A phenylalanine sits in a loop of a DUF7041 domain-containing protein from Trichinella, and both chains of the starting antibody Fv close around it. The rest of the site is largely helical, with hydrophobic side chains interspersed with charged ones.

The target sequence is: MPENRNTTATLHALMMERTPTTVPVPAYNAAEPRLWFEHLEVFFENRNVVDESTKLYMAVSAMPDEAIIEFRDILIAAVFLRNPFTTFRLLYQRRILRANKQRTQ

The starting design is: VH: QVQLVQSGAEVKKPGASVKVSCKASGYTFTDYYINWVRQAPRQGLEWMGMIAPGSGSTRYAQKFKDRVTMTRDTSTSTVYMELSSLRSEDTAVYYCARSPVYLFMANIIDYWGQGTLVTVSS VL: DIVMTQTPLSLSVTPGQPASISCRSSESLLNKYGLSLLYWYLHKPGQPPQLLIYLASYRFSGVPDRFSGSGSGTDFTLKISRVEAEDVGVYYCMQSIQEPYTFGGGTKVEIK

Modelled complex:
């Protein structure tokens, strides 16, 4: 079945406008999430990205579909809050800490 | 404090055009589509189309595509919807409403303008 | 176009009693992320529509917890556990899996 092409085309057009630089958003790094968030924060500072919703958008644009599926509950919980990127970061890191603890049992 | 403030009521003759404005404030204008939805008297809600305010790219429902034009002015954070060749059945309240552009390939319409009554007298 | 069918068309409820509204779509609303692109709105007289539930079951900010949404794919339900006077209005479901985005015909909720 073809994907919903209207939603996909609209997302692509907006992504082109919101990231008008030649430097890509820091690549998603599941193995080193604290490093990924540190790179994101430097990227945001260097480009004067302050708006929390814009920060979340950029972070999500770097995530592959399987990561979005895995963490969709966290993304949904954060998206309409006052500080959506900060909330996403905290919930993501909490999930990873819990998963690491369970692995050592 | 998200606000979408629309222009005032309009009375038009059949065959004329109407242009409704929608001024956005309280959020980053280019992070959200602006959708247009109308409601005829004693009828349900009908989606007409949307505009991506950053690029100006538009998507129109097939029913309206030959008669509707949506534009924006990023310097005033304002979107416009123009409907031409008006008929009596175009009498309705016209709403602008925003939705985030980045979320799960979904169009979650969260905040709506106050509505603009357009009356087409025959 | 995806047809959204709401039942009942109207509902008269004694204050404090529950209400249940059904919405059925002519096609699946499930996207590749496993989310149903289904929303519930309340349209009170003299006000614009307001979002209650998004993605079938998620309550929008500021919406009281007496509202809950459920369902997946094609069959969805909005429940109000205890109807209050402020809940009067017309309830609409909407889909966004496919353009044009379409609304149900509405369910008018009244207090008797």
């Amino acid at each position: 079945m073809p994907e919903n092409r209207n939603t996909t085309a609209t997302l692509h057009a907006l992504m082109m406008e919101r990231t008008p630089t030649t430097v890509p958003v820091p690549a998603y790094n599941a193995a080193e999430p604290r490093l990924w968030f540190e790179h994101l924060e430097v990227f945001f500072e260097n480009r004067n990205v302050v708006d929390e919703s814009t920060k979340l958008y950029m972070a999500v644009s770097a995530m592959p579909d399987e990561a979005i599926i895995e963490f969709r509950d966290i993304l949904i919980a954060a998206v309409f809050l006052r500080n959506p990127f900060t909330t996403f970061r905290l919930l993501y890191q909490r999930r990873i800490l819990r998963a690491n603890k369970q692995r050592t049992q | 404090q998200v606000q979408l403030v629309q222009s005032g009521a309009e009375v038009k003759k059949p065959g004329a055009s109407v242009k409704v404005s929608c001024k956005a404030s309280g959020y980053t204008f280019t992070d959200y589509y602006i959708n247009w939805v109308r409601q005829a008297p004693r009828q349900g809600l009908e989606w007409m189309g949307m505009i991506a305010p950053g690029s100006g790219s538009t998507r129109y429902a097939q029913k309206f595509k030959d008669r509707v034009t949506m534009t924006r002015d990023t310097s005033t954070s304002t979107v416009y919807m123009e409907l031409s060749s008006l008929r009596s059945e175009d009498t309705a309240v016209y709403y602008c409403a925003r939705s985030p552009v980045y979320l799960f390939m979904a169009n979650i319409i969260d905040y709506w303008g106050q509505g603009t009554l357009v009356t087409v007298s025959s | 176009d995806i047809v959204m069918t709401q039942t009942p068309l109207s509902l008269s409820v004694t204050p404090g009693q529950p209400a249940s509204i059904s919405c059925r779509s002519s096609e699946s609303l499930l996207n590749k992320y496993g989310l149903s692109l289904l929303y519930w709105y309340l349209h009170k007289p003299g006000q614009p529509p307001q979002l209650l539930i998004y993605l079938a079951s998620y309550r929008f900010s500021g919406v009281p917890d007496r509202f809950s949404g459920s369902g997946s794919g094609t069959d969805f339900t909005l429940k109000i556990s205890r109807v209050e006077a402020e809940d009067v209005g017309v309830y609409y479901c909407m889909q966004s899996i496919q353009e044009p985005y379409t609304f149900g015909g509405g369910t008018k909720v009244e207090i008797k």

Every structure and binding outcome here is a computational prediction, and none comes from an assay. Binder residues carry H: for the heavy chain or L: for the light chain, while target residues have no prefix. Numbering runs sequentially along each chain and follows no antibody scheme. Each trial mutates the working design, the best so far, and is compared with it.

## Trial 1: An arginine in CDR-H2

For the H:R59→S variant, predicted binding is about unchanged. Neither arginine nor serine keeps a steady contact with the target here, so there seems little to gain or lose. The working design keeps its arginine.

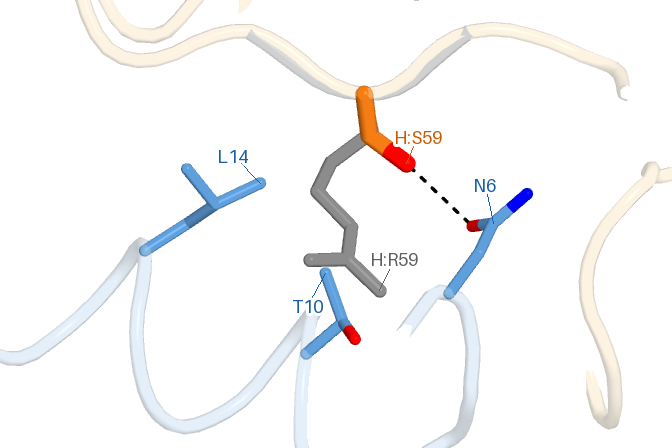
H:R59→S near N6, T10 and L14, with the old side chain in gray, the new one in orange and target residues in blue. Throughout, dashed lines are the polar contacts of just the one model drawn; the text goes by what most predictions agree on, which may be fewer bonds.

## Trial 2: Isoleucine for the CDR-L1 tyrosine

With L:Y33→I in place, the target is predicted to be engaged less well. The tyrosine lies against D65, I68 and I69, hydrogen bonds to D65, and bonds to R72 through its backbone. Isoleucine has neither the ring nor the hydroxyl, which may explain the loss, though the variant cannot be placed reliably. The tyrosine stays.

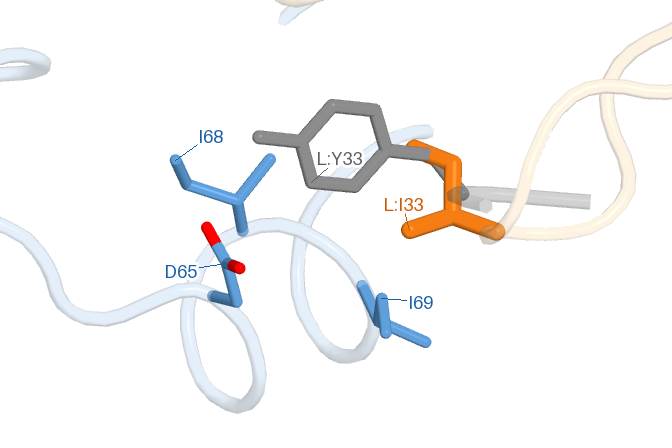
L:Y33→I beside D65, I68 and I69.

## Trial 3: The lysine next door

The predicted effect of L:K32→V on binding is negative. This CDR-L1 lysine forms a salt bridge with D65, whereas valine only grazes I69. The binder shifts and gains a hydrogen bond from H:S57 to E17, apparently too little to replace the charge pair. The mutation is dropped.

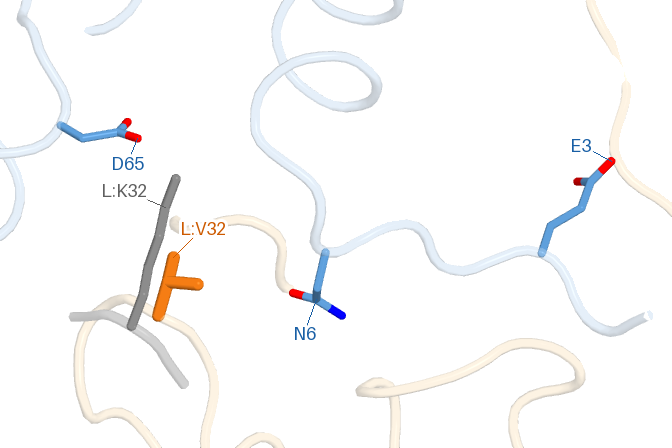
L:K32→V with E3, N6 and D65.

## Trial 4: An aspartate in CDR-H1

With H:D31→S introduced, the computed affinity rises. The aspartate makes a salt bridge with R18, but it also sits close to the negative charge of D51. Serine hydrogen bonds to D51 instead, and nearby H:T28 now touches and bonds to the same residue. Turning a repulsive neighbor into a partner seems worth more than the salt bridge. H:S31 joins the working design.

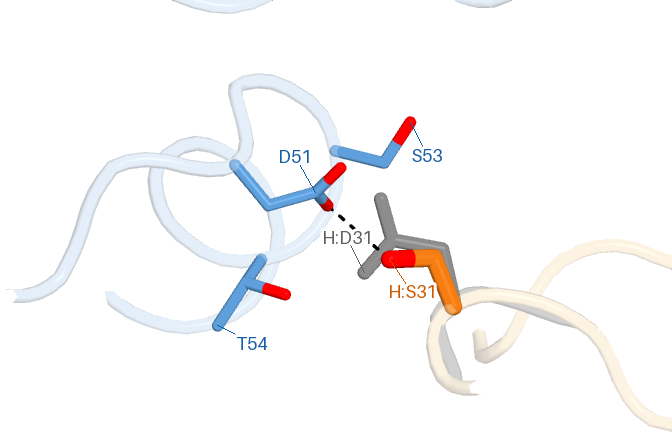
H:D31→S beside D51, S53 and T54.

## Trial 5: A framework tyrosine

For the L:Y54→R variant, binding is expected to deteriorate. This framework position rests against F80, the loop phenylalanine, with either side chain. The contact survives, so its quality probably matters: an aromatic ring may suit F80 better than a flexible, charged arginine. The tyrosine is retained.

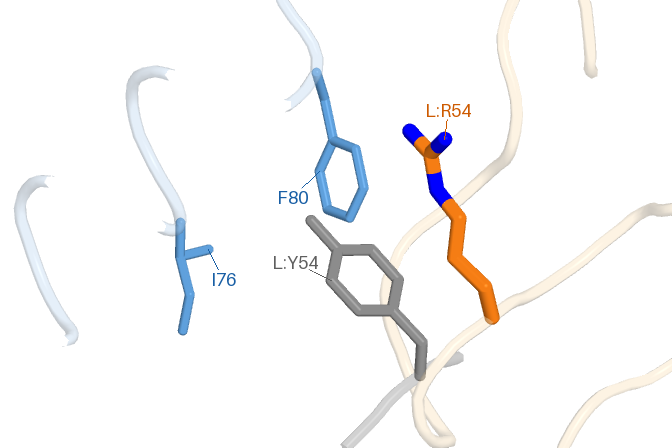
L:Y54→R next to I76 and F80.

## Trial 6: CDR-H2 and CDR-L1 together

With H:G54→L/L:Y33→N in place, modelled binding is far worse than for the working design. The glycine only brushes R18, while the tyrosine has its contacts with D65, I68, I69 and R72. Asparagine may be too small and polar to replace the ring, and leucine may crowd its surroundings. With no trustworthy structure for the variant, the blame cannot be divided. Neither mutation is kept.

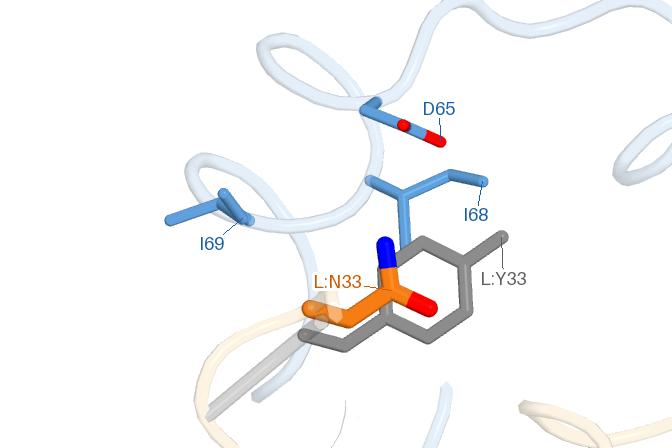
L:Y33→N with D65, I68 and I69.

## Trial 7: Two aliphatic residues in CDR-H3

The predicted effect of H:L103→K/H:I108→V is positive. H:L103 lies against L56, V60 and V79. The lysine keeps V60, reaches I68 and hydrogen bonds to the backbone of M63, as suits a hydrocarbon stem with a polar tip. H:V108 touches F80, just as isoleucine does.

The binder also shifts: H:F104 trades R72 and I76 for V60 and V79, and H:Y32 meets S53. The gain could come from either mutation or from this reseating, and both mutations are carried forward.

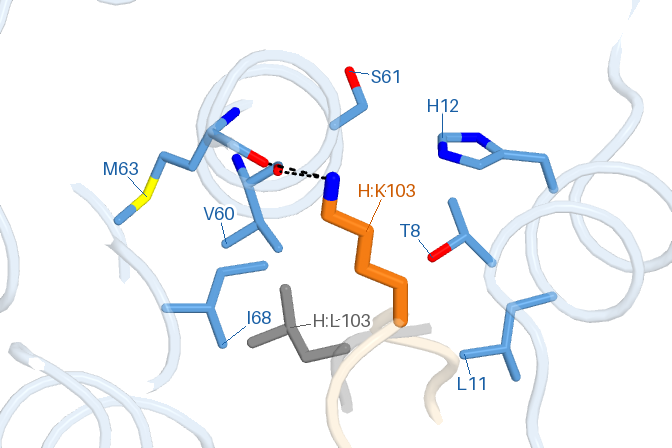
H:L103→K among target residues including T8, V60, M63 and I68.

## Trial 8: A methionine and a proline

With H:M50→I/H:P100→F introduced, the computed affinity holds about steady. In CDR-H2, isoleucine reaches L11 where methionine has no lasting contact. In CDR-H3, phenylalanine adds V79 to the proline's contact with F80. However, the binder moves, parting H:K103 from V60 and H:M105 from F80. Gains and losses plausibly cancel, and the working design stays as it is.

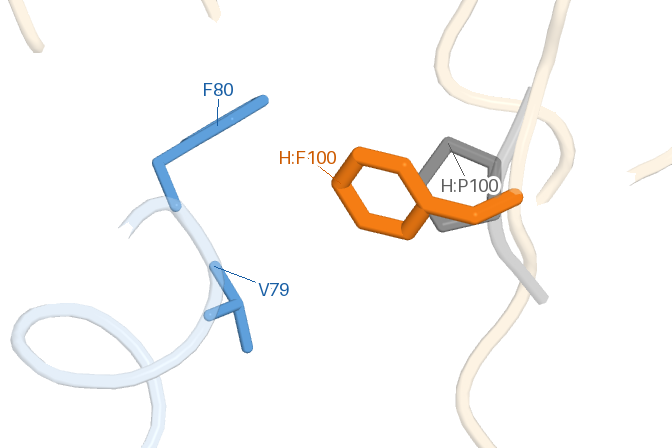
H:P100→F beside V79 and F80.

## Trial 9: Smaller residues in CDR-H3 and CDR-L2

For the H:A106→G/L:Y58→H variant, binding is predicted to improve. The local changes are modest: glycine skims T7 and L11 where alanine has no stable contact, and histidine takes over the tyrosine's place against I76.

Farther off, H:S57 bonds to E17, H:Y102 bonds to the backbone of S53 and H:R59 meets T10, while H:Y32 loses a hydrogen bond to S53 and H:V108 leaves F80. Glycine's flexibility might let CDR-H3 settle differently, but neither mutation is tested alone. Both enter the working design.

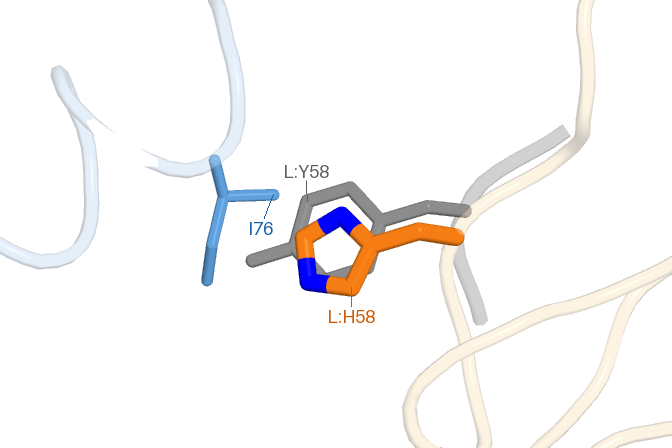
L:Y58→H next to I76.

## Trial 10: A CDR-H2 serine and the framework

With H:S57→T/L:Y54→R in place, the target is expected to be held less well. H:S57 touches L14 and hydrogen bonds to E17, whereas threonine merely rests against E17. Arginine again keeps contact with F80, but H:P100 loses its own. Since L:Y54→R is unfavorable alone, it may account for the decline, leaving the threonine's share uncertain. Both are set aside.

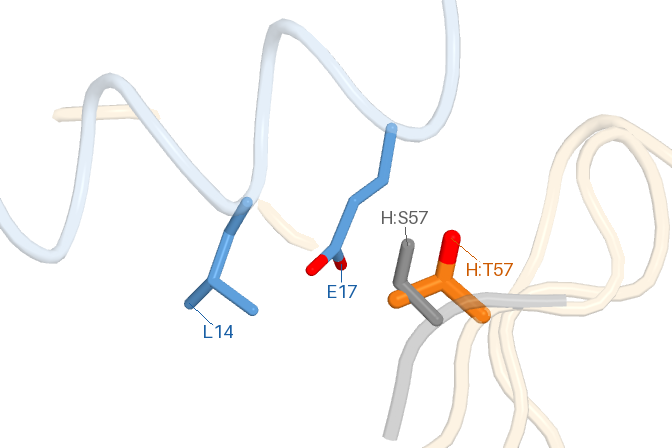
H:S57→T with L14 and E17.

## Trial 11: A glutamate in CDR-L3

The predicted effect of L:E99→T is roughly neutral. Glutamate makes only glancing contact with T7 and T10, and threonine does the same with L11. The binder shifts, bringing H:V101 onto M16 and H:V108 onto F80 while taking H:Y33 off L11. The position looks peripheral, and the mutation is not adopted.

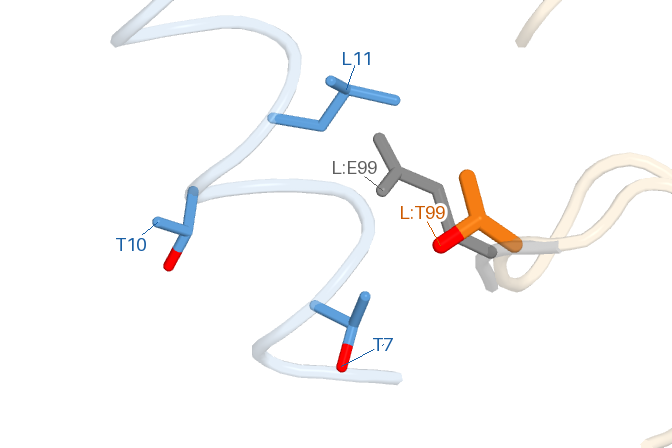
L:E99→T near T7, T10 and L11.

## Trial 12: Two neighbors of I76

With L:L35→N/L:H58→K introduced, the computed affinity falls. The CDR-L1 leucine covers both R72 and I76, but asparagine keeps only R72. Lysine still touches I76, as histidine does. The binder moves as well, and H:Y33 loses L11 and L14. More polar side chains probably make poor company for the hydrophobic I76, although the two effects cannot be separated. Neither mutation goes forward.

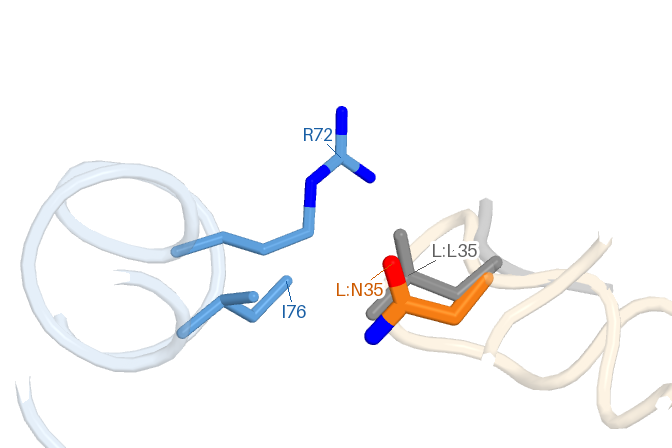
L:L35→N beside R72 and I76.

## Trial 13: Valine for the CDR-H3 lysine

For the H:K103→V variant, predicted binding stays much the same. In the current working design, lysine lies against T8 and V60. Valine touches T8 and L11 instead, H:V108 regains F80, and light-chain backbone bonds to R5 and T7 disappear. This suggests that the positive charge is dispensable, and cautions against crediting it for trial 7. The lysine remains.

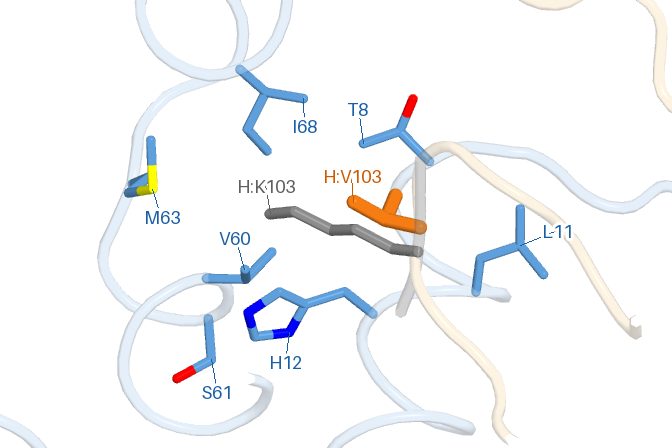
H:K103→V among target residues including T8, L11 and V60.

## Trial 14: A threonine in each CDR3

With H:V101→T/L:I97→T in place, the target is predicted to be engaged about as well as before. H:V101 touches M15 and Y57, and the similarly shaped threonine keeps Y57. L:I97 hydrogen bonds to T7 through its backbone, while its replacement makes no persistent contact. The salt bridge from L:E27 to R5 also goes. The contacts do not explain why these losses cost so little. The working design is unchanged.

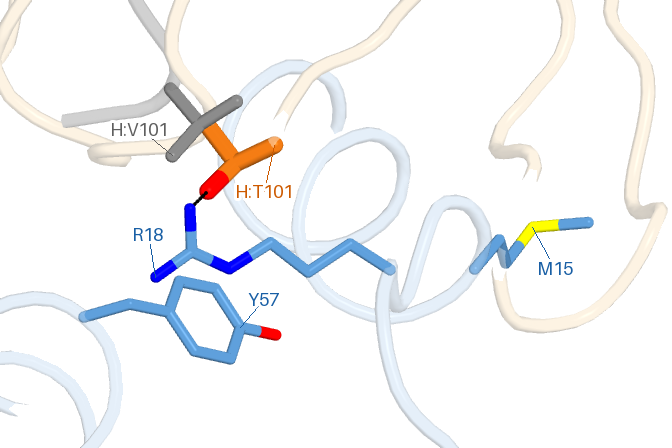
H:V101→T with M15, R18 and Y57.

## Trial 15: Two neighbors of M15

The modelled effect of H:Y33→R/H:V101→I on binding is about neutral. The CDR-H1 tyrosine lies across L11, L14 and M15 and bonds to the backbone of L11, yet arginine finds no steady partner. Isoleucine keeps Y57 but not M15. The binder shifts, and CDR-H2 gives up contacts with T10, L11 and E17. This target helix may contribute less than its many contacts suggest. Neither mutation is taken up.

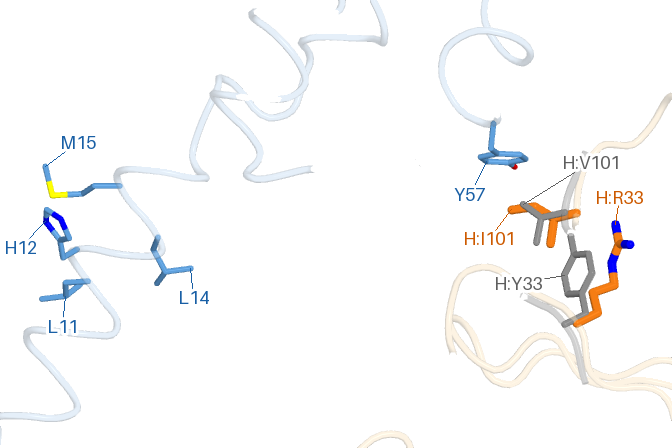
H:Y33→R/H:V101→I near L11, H12, L14, M15 and Y57.

## Trial 16: A CDR-H3 valine and the framework

With H:V101→L/L:Y54→R introduced, the predicted affinity drops. Leucine keeps Y57 and exchanges M15 for M16, arginine stays against F80, and a shift pulls H:Y33 off L11. The arginine is the likelier cause, since every variant carrying it fares worse, while the other replacements of H:V101 occur in neutral pairs. Both mutations are left out.

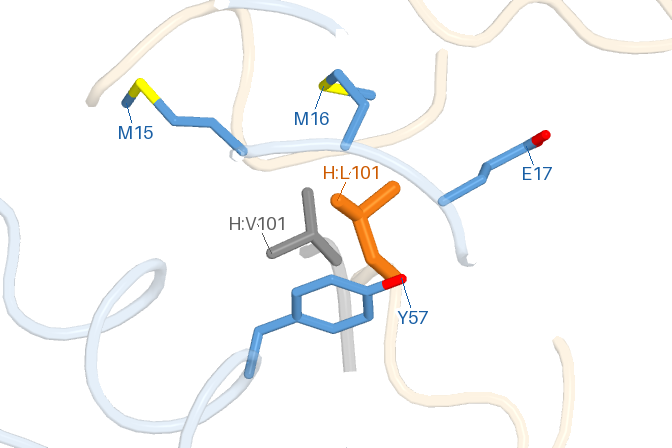
H:V101→L beside M15, M16, E17 and Y57.

## The best design

The working design from trial 9 ranks highest in the series. It carries H:D31→S/H:L103→K/H:A106→G/H:I108→V/L:Y58→H, has a confidently modelled interface, and is predicted to bind far better than the start.

Its sequence is: VH: QVQLVQSGAEVKKPGASVKVSCKASGYTFTSYYINWVRQAPRQGLEWMGMIAPGSGSTRYAQKFKDRVTMTRDTSTSTVYMELSSLRSEDTAVYYCARSPVYKFMGNVIDYWGQGTLVTVSS VL: DIVMTQTPLSLSVTPGQPASISCRSSESLLNKYGLSLLYWYLHKPGQPPQLLIYLASHRFSGVPDRFSGSGSGTDFTLKISRVEAEDVGVYYCMQSIQEPYTFGGGTKVEIK

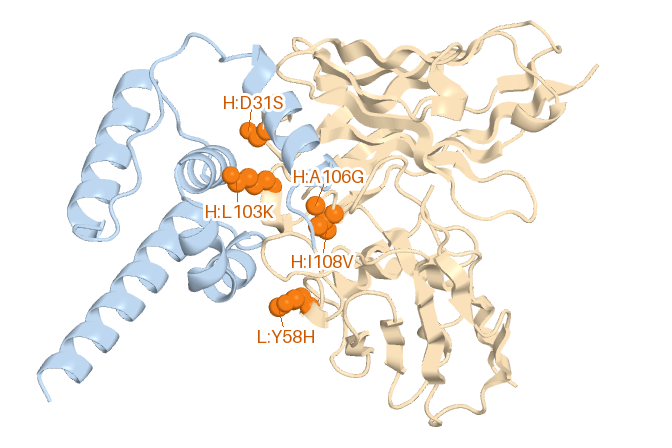
The whole final complex, with the target in pale blue, the binder in pale orange and the side chains that differ from the start as orange spheres.

## What this target wants

The predictions favor careful partnering of two target aspartates. At D65, they prefer a positive charge from L:K32 and a tyrosine at L:Y33, which supplies a hydrogen bond while covering I68 and I69. At D51, they prefer a small, neutral hydrogen-bonding residue such as H:S31, even at the price of a salt bridge to R18.

Along the hydrophobic surface, they favor an aromatic L:Y54 against F80 and, less certainly, a nonpolar L:L35 against I76. In the best model, CDR-H3 lays the rings of H:Y102 and H:F104 over L56, Y57, V60, I68, L75 and V79, though neither ring is tested by mutation. H:K103 with H:V108, and H:G106 with L:H58, are supported only as pairs, and valine serves about as well as that lysine. Contacts with the target's N-terminal stretch, from R5 to E17, appear more negotiable.

The predictions argue against a negative charge beside D51, against stripping D65 of its lysine or tyrosine partner, and against arginine in place of L:Y54. More tentatively, they also discourage making the side chains around I76 more polar.